# Minibinder design against a halobacterial PemK/MazF family toxin

The target is a type II toxin-antitoxin system PemK/MazF family toxin from Halobacteria.

Target sequence: MKYDRGDIVSLDDPYGNDKTRSAVVISDGRRPKHEDGTIRYNVVMLTSQVDEFGEHDWTQTLDATGDTVSGDSLLSDSVVEPWGTYVVREKNLTGPHAQLTDNGMKKVARSLANLVLR

Starting binder: FDEDDATKEDKKRMKKVHDLIMKMLSIEKKVRKKRPYSEKLREMAYDFILQARDFLNYNPGDEKALKKVMKLGEKAVKLAEKELKQ

The two are predicted to dock like this:
């Protein structure tokens, strides 16, 4: 298991655009292997368009240095996209680039919860 | 949703829904600067986002589901645009 919950990773854009996107690993690092023997992770997508999307009820903004462990940083402040939760093979992830603090992960959890709590 | 199992056509449908989410949120932000208490818009936006999440996670191959979620999202965008002009 290469990645842990709270790791910041990158992957190819899930919507077919020719670009790389950042995401947070939200699955436990003790997940069983998929039926085909591959290792997969649940991730939630991030966007760096903080000015546009950072103040909505269903999002949370991660501070690039304040929400990562000491010495780590995101490339920029980022907004959690709670509708963008995906399963991705280990080989299709790059990183980890940083690790979120417990508080950073609480923001991620709050964003996800805000979609399911009315 | 297993992104590694998505076909090219699935990703195309997902892009339509994702782009509409982002458009709606952009306009809704502008409305909130003028009218921070717009209950109708907030309810309609929330319903769209929930159904969009369900589509993205479970139904990206279903054209009927795409039509439904896009119609709901377009209604939300139209309401947001109307409120922005007021």
């Amino acid at each position: 298991m290469k990645y842990d919950r709270g790791d910041i990773v990158s992957l190819d854009d899930p919507y077919g655009n020719d670009k790389t996107r950042s995401a947070v690993v939200i699955s436990d690092g003790r997940r069983p292997k998929h039926e085909d023997g591959t290792i997969r992770y649940n991730v939630v997508m991030l966007t760096s368009q903080v000015d546009e999307f950072g103040e909505h009820d269903w999002t949370q903004t991660l501070d690039a240095t304040g929400d990562t462990v000491s010495g780590d940083s995101l490339l920029s402040d980022s907004v959690v996209e709670p509708w963008g939760t995906y399963v991705v093979r280990e080989k299709n992830l790059t990183g980890p680039h940083a690790q979120l603090t417990d508080n950073g992960m609480k923001k991620v959890a709050r964003s996800l919860a805000n979609l399911v709590l009315r | 949703f297993d992104e590694d199992d998505a076909t090219k056509e699935d990703k195309k449908r997902m892009k339509k829904v994702h782009d509409l989410i982002m458009k709606m949120l952009s306009i809704e932000k502008k409305v909130r600067k003028k009218r921070p208490y717009s209950e109708k818009l907030r309810e309609m936006a929330y319903d769209f986002i929930l159904q969009a999440r369900d589509f993205l996670n479970y139904n990206p191959g279903d054209e009927k589901a795409l039509k439904k979620v896009m119609k709901l999202g377009e209604k939300a965008v139209k309401l947001a645009e109307k409120e922005l002009k007021q």

All structures and binding effects described here were computed, not measured.

## 1. K15Y

Predicted affinity fell with K15Y. In the binder's first helix, lysine had hydrogen-bonded to target N17, whereas tyrosine only lay against N17 and target Y15. The binder's N-terminal loop also lost backbone hydrogen bonds to target V87 and R89, which may have contributed.

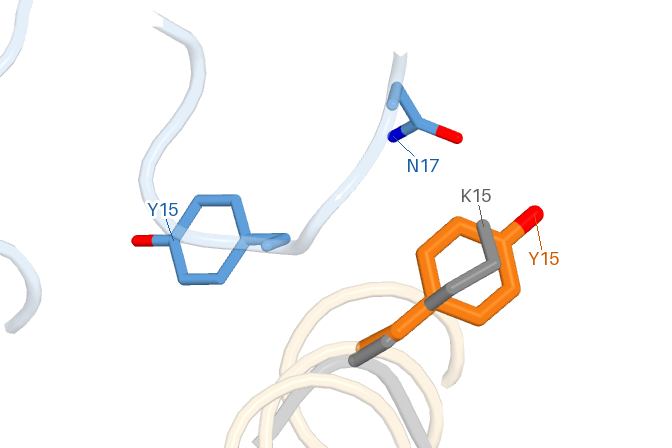
K15Y beside target Y15 and N17, with the old side chain gray, the new one orange and target residues blue. Each close-up shows one of several predicted models, with close polar atoms joined by dashes; the discussion ignores those that don't recur across predictions.

## 2. L25V/Y46F/L56Y

This candidate was expected to be a much weaker binder. It could not be placed reliably on the target, leaving the cause unclear. Binder L25 had nestled among target F53, H56, W58 and W83, a site valine may underfill. Y46F removed a hydroxyl near the target's C-terminus, and L56Y enlarged a marginal contact residue.

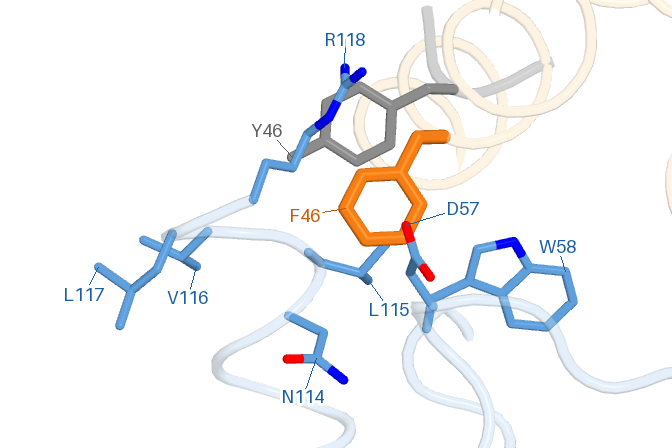
Y46F near target W58, N114, L115 and R118.

## 3. F1L/R32E/R42L

Together, these substitutions were expected to hurt binding. Binder L1 preserved the contacts with target Y86 and V87. However, R32E gave up a hydrogen bond to target H56 and put negative charge beside target E55, while R42L removed the salt bridge to target D57. Both suggest a poorer match to this acidic loop.

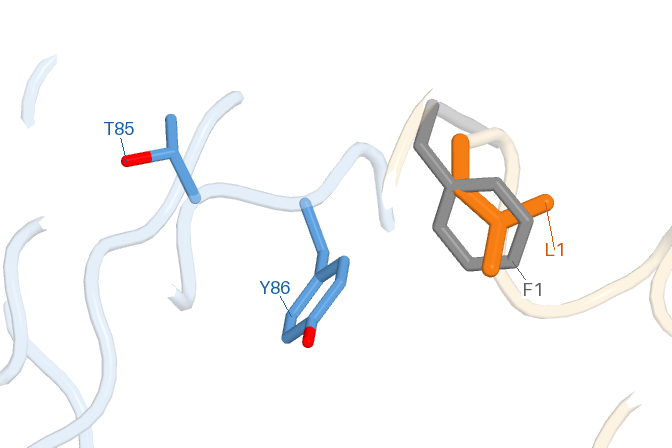
F1L beside target T85 and Y86.

## 4. L25K/R42Q/I49V

Predicted affinity fell sharply, and no dependable binding geometry emerged. L25K put a charge where leucine had met the target's aromatic cluster, a plausible but untested cause. R42Q also removed the charge paired with target D57, and I49V shortened a side chain touching target L115.

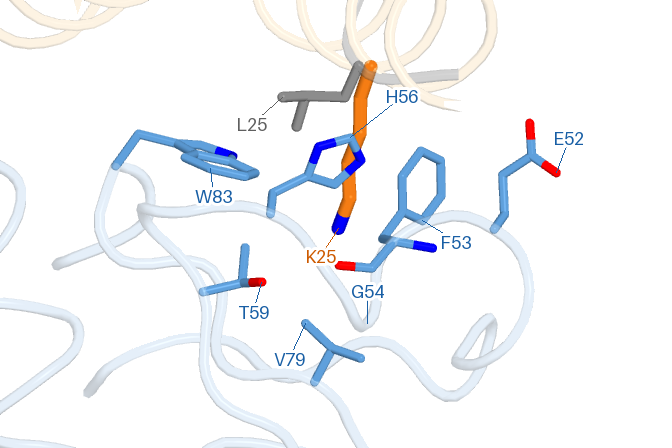
L25K, overlaid on the earlier design's pose, near target F53, H56 and W83.

## 5. E3I/H18N/Y46A

This candidate outperformed the starting binder in silico and became the best design so far. In the N-terminal loop, I3 kept the backbone bond to target V87 and added V88 to its contacts with P14 and Y86, a nonpolar patch suited to isoleucine. Binder N18 hydrogen-bonded to target W83, where histidine had bonded to E81. In the second helix, A46 stayed against target W58 and R118 but gave up tyrosine's backbone bonds to N114 and L115. The individual contributions were not separated.

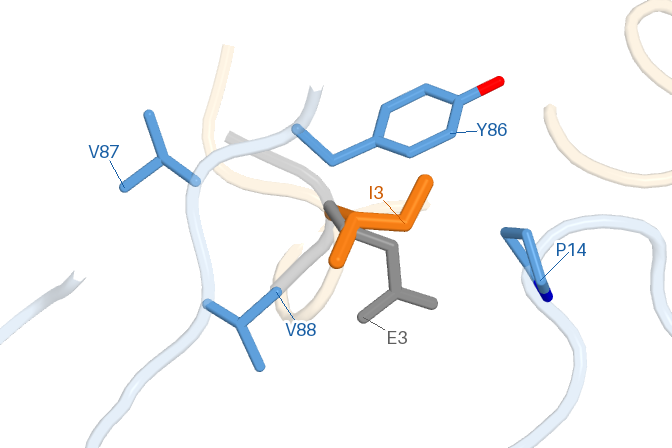
E3I beside target P14, Y86, V87 and V88.

## 6. D4L/A46M/N57D

These substitutions were expected to hurt binding severely. Binder D4 had formed a salt bridge with target R89 and hydrogen bonds to its backbone and to N92, none of which leucine's side chain could supply. N57D lost a bond to the target T85 backbone, and M46 reached no partners beyond alanine's. The polar losses offered the likeliest explanation.

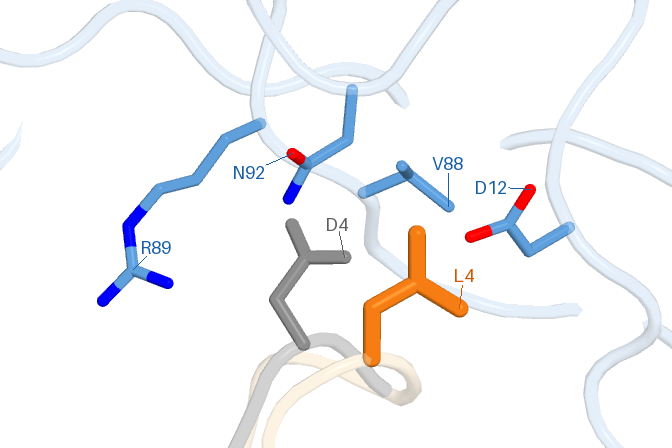
D4L near target V88, R89 and N92.

## 7. M14Q/S26T/R42S

Predicted affinity dropped steeply against the best design so far. Binder Q14 kept contact with target Y15 but lost Y86, T26 lost serine's hydrogen bond to target E52, and S42 lost the salt bridge to target D57. With losses on both helices, no single substitution could be blamed.

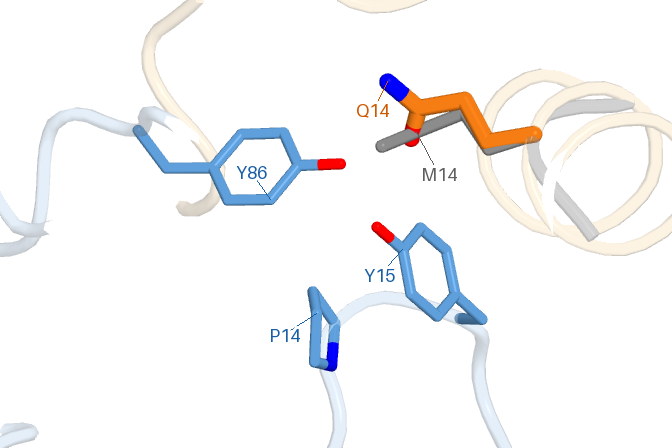
M14Q near target P14, Y15 and Y86.

## 8. D2N/D4Y/D5Y

This candidate underperformed in silico. The binder's aspartates had paired with target R40 and R89, and their neutral replacements left those salt bridges broken. Binder Y4 still rested against R89, but apparently could not make up for the lost charges and hydrogen bonds.

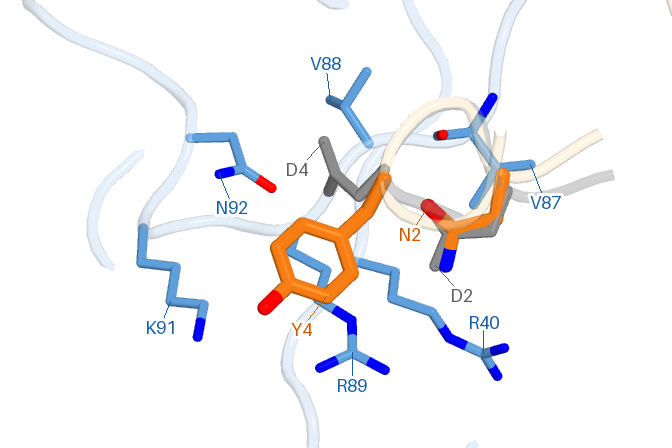
D4Y and D2N near target R40, V87, R89 and N92.

## 9. R42Y

Predicted affinity was essentially unchanged, and R42Y was not kept. The binder traded its salt bridge to target D57 for contacts with H56, W58 and R118, including a hydrogen bond to W58. The salt bridge therefore seemed replaceable, at least by a side chain offering other interactions.

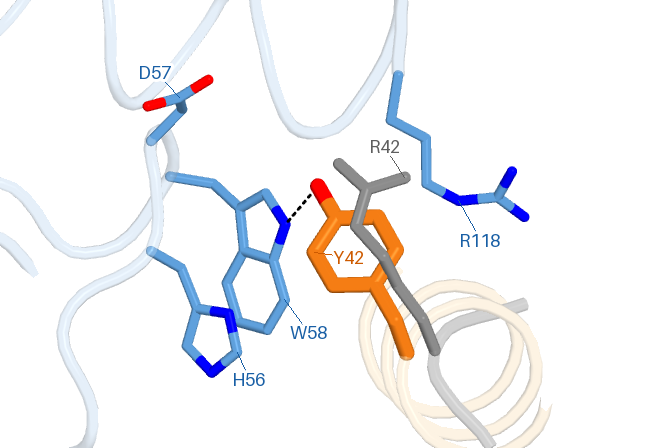
R42Y among target H56, D57, W58 and R118.

## 10. F1Q/I3F/K29H

A weaker binder was expected from this combination. Binder position 1 had contributed little, and F3 extended isoleucine's contacts to target L11 and D13. Meanwhile, H29 lost lysine's hydrogen bond to the target D51 backbone, and binder D4 lost contact with target V88. The broader reach at position 3 did not yield a net gain.

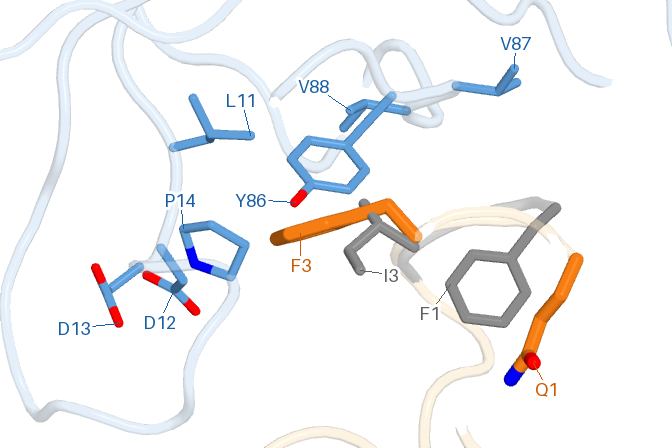
I3F and F1Q near target L11, D13, P14, Y86 and V88.

## 11. L50N

L50N performed about as well as the best design so far in silico and was not adopted. Leucine, in the binder's second helix, had touched target L115 and R118. Asparagine lost R118 but added a hydrogen bond to the L115 backbone, apparently an even exchange.

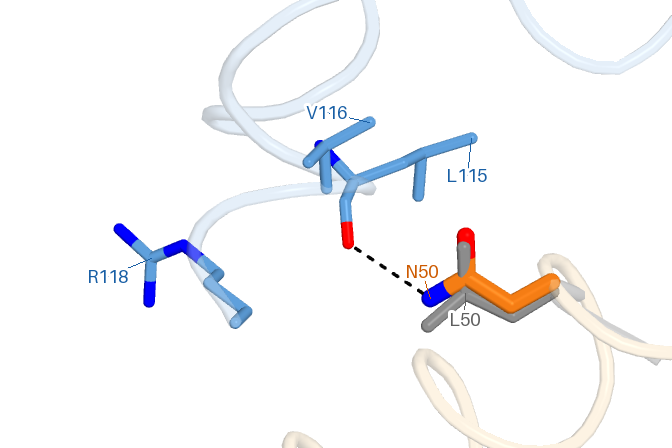
L50N beside target L115, V116 and R118.

## 12. M14F

Predicted affinity fell with M14F. Binder M14 had bridged target Y15 and Y86, while phenylalanine, like glutamine earlier, reached only Y15. This suggested that hydrophobicity alone was insufficient, and that methionine's flexible, nonpolar chain fitted the site better.

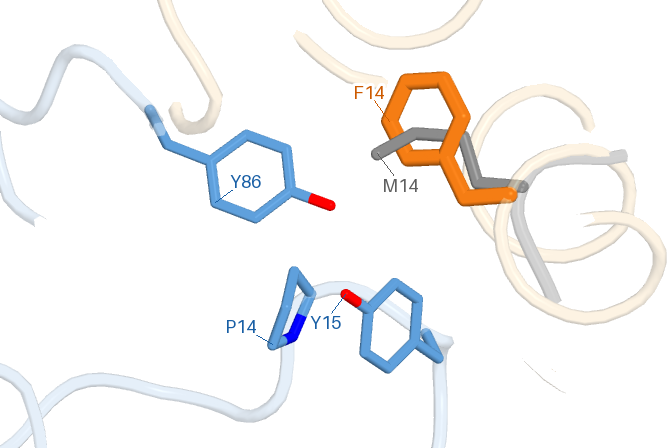
M14F near target P14, Y15 and Y86.

## 13. I21M/L25M/L50Q

This candidate underperformed the best design so far in silico. Binder M21 still touched target W83. M25 gained a backbone bond to target H56 but lost W58, and Q50 exchanged nonpolar contact with target L115 for a bond to its backbone. Binder D2 also lost its salt bridge to target R89, so the cost may have been spread across sites.

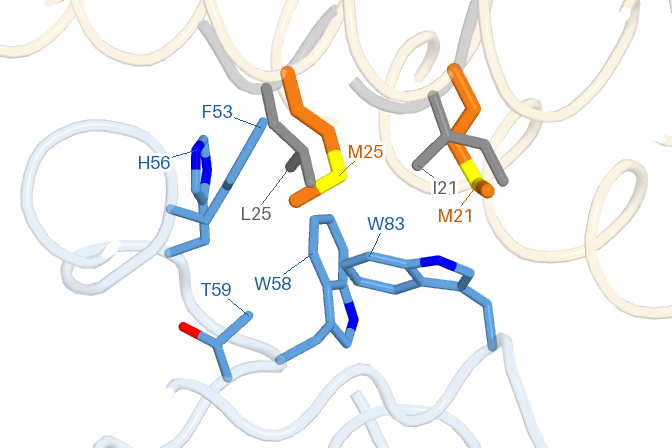
L25M and I21M near target F53, H56, W58 and W83.

## 14. K11R

Predicted affinity rose, and K11R was carried forward. Near the start of the binder's first helix, arginine preserved lysine's contacts with target Y15 and G16 and added a hydrogen bond to the P14 backbone. Its longer reach and guanidinium group probably suited that loop's carbonyl.

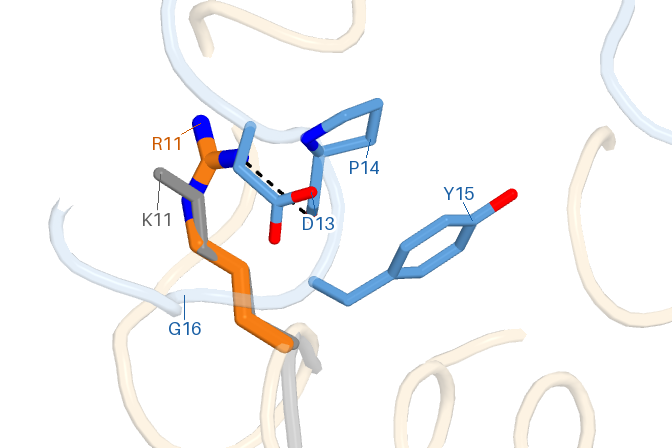
K11R beside target D13, P14, Y15 and G16.

## 15. D2E/D4E/N18S

These substitutions were expected to weaken binding. The binder's glutamates retained the salt bridges to target R40 and R89, while S18 lost asparagine's hydrogen bond to target W83. That was the clearest loss, although the longer acidic side chains may also have cost more to immobilize.

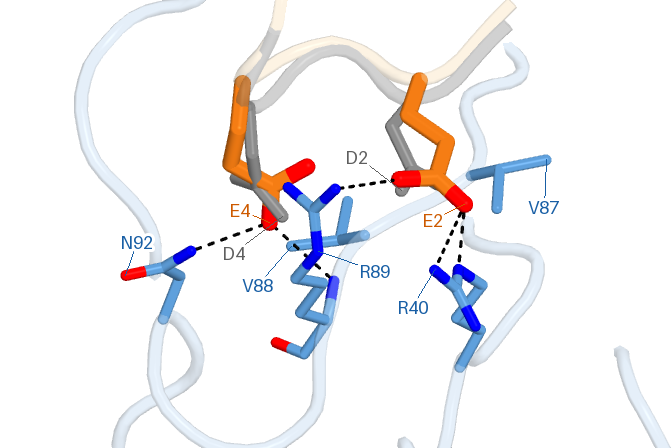
D4E and D2E near target R40, R89 and N92.

## 16. E28L/Y37N/R53H

This candidate was expected to be a stronger binder and was kept. E28L exchanged a hydrogen bond to target H56 for nonpolar contact with W58. Binder H53 retained arginine's contacts with target W83 and L115, and loop position 37 remained off the interface. Binder L56 also settled against target W83. Better coverage of the tryptophans may explain the gain, though no substitution was tested alone.

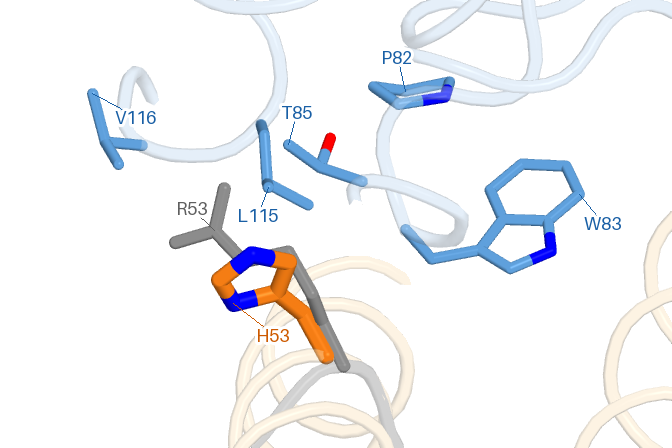
R53H near target P82, W83, T85 and L115.

## Final design and what the target favors

The best design overall carried E3I/K11R/H18N/E28L/Y37N/Y46A/R53H. It far outperformed the starting binder in silico, with a confidently predicted interface.

Final binder: FDIDDATKEDRKRMKKVNDLIMKMLSILKKVRKKRPNSEKLREMAADFILQAHDFLNYNPGDEKALKKVMKLGEKAVKLAEKELKQ

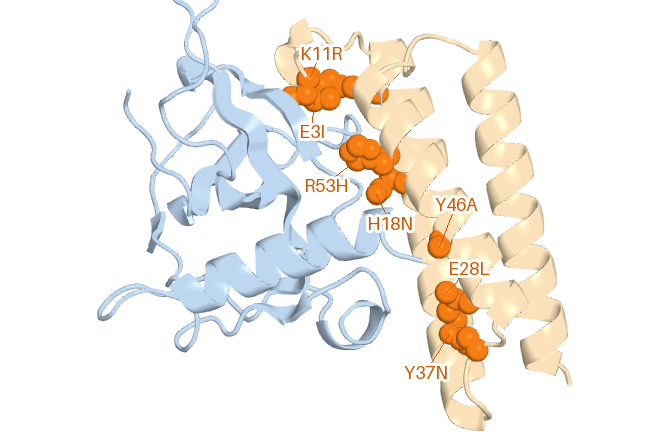
The final complex, with the target pale blue, the binder pale orange and substituted side chains as orange spheres.

The predictions favored nonpolar coverage of target F53, W58, W83 and L115, supplied mainly by binder I21, M22, L25, L28 and I49, with small alanines at 45 and 46. Every candidate replacing L25 fared worse, though always alongside other substitutions.

At the N-terminus, they favored aspartates at binder positions 2, 4 and 5 facing target R40 and R89, and isoleucine at 3, with its backbone bonded to target V87. Around the target's P14–N17 loop, single substitutions supported arginine at binder position 11, methionine at 14 and lysine at 15. With less direct support, the predictions favored asparagine at 18 for target W83, and binder S26, K29 and R32 as hydrogen-bond donors to the target's acidic D51–D57 loop. Binder position 42 tolerated tyrosine, and 50 tolerated asparagine.

The predictions argued against neutralizing the binder's N-terminal aspartates, putting charge at 25, placing an acid at 32, or introducing phenylalanine at 14 or tyrosine at 15.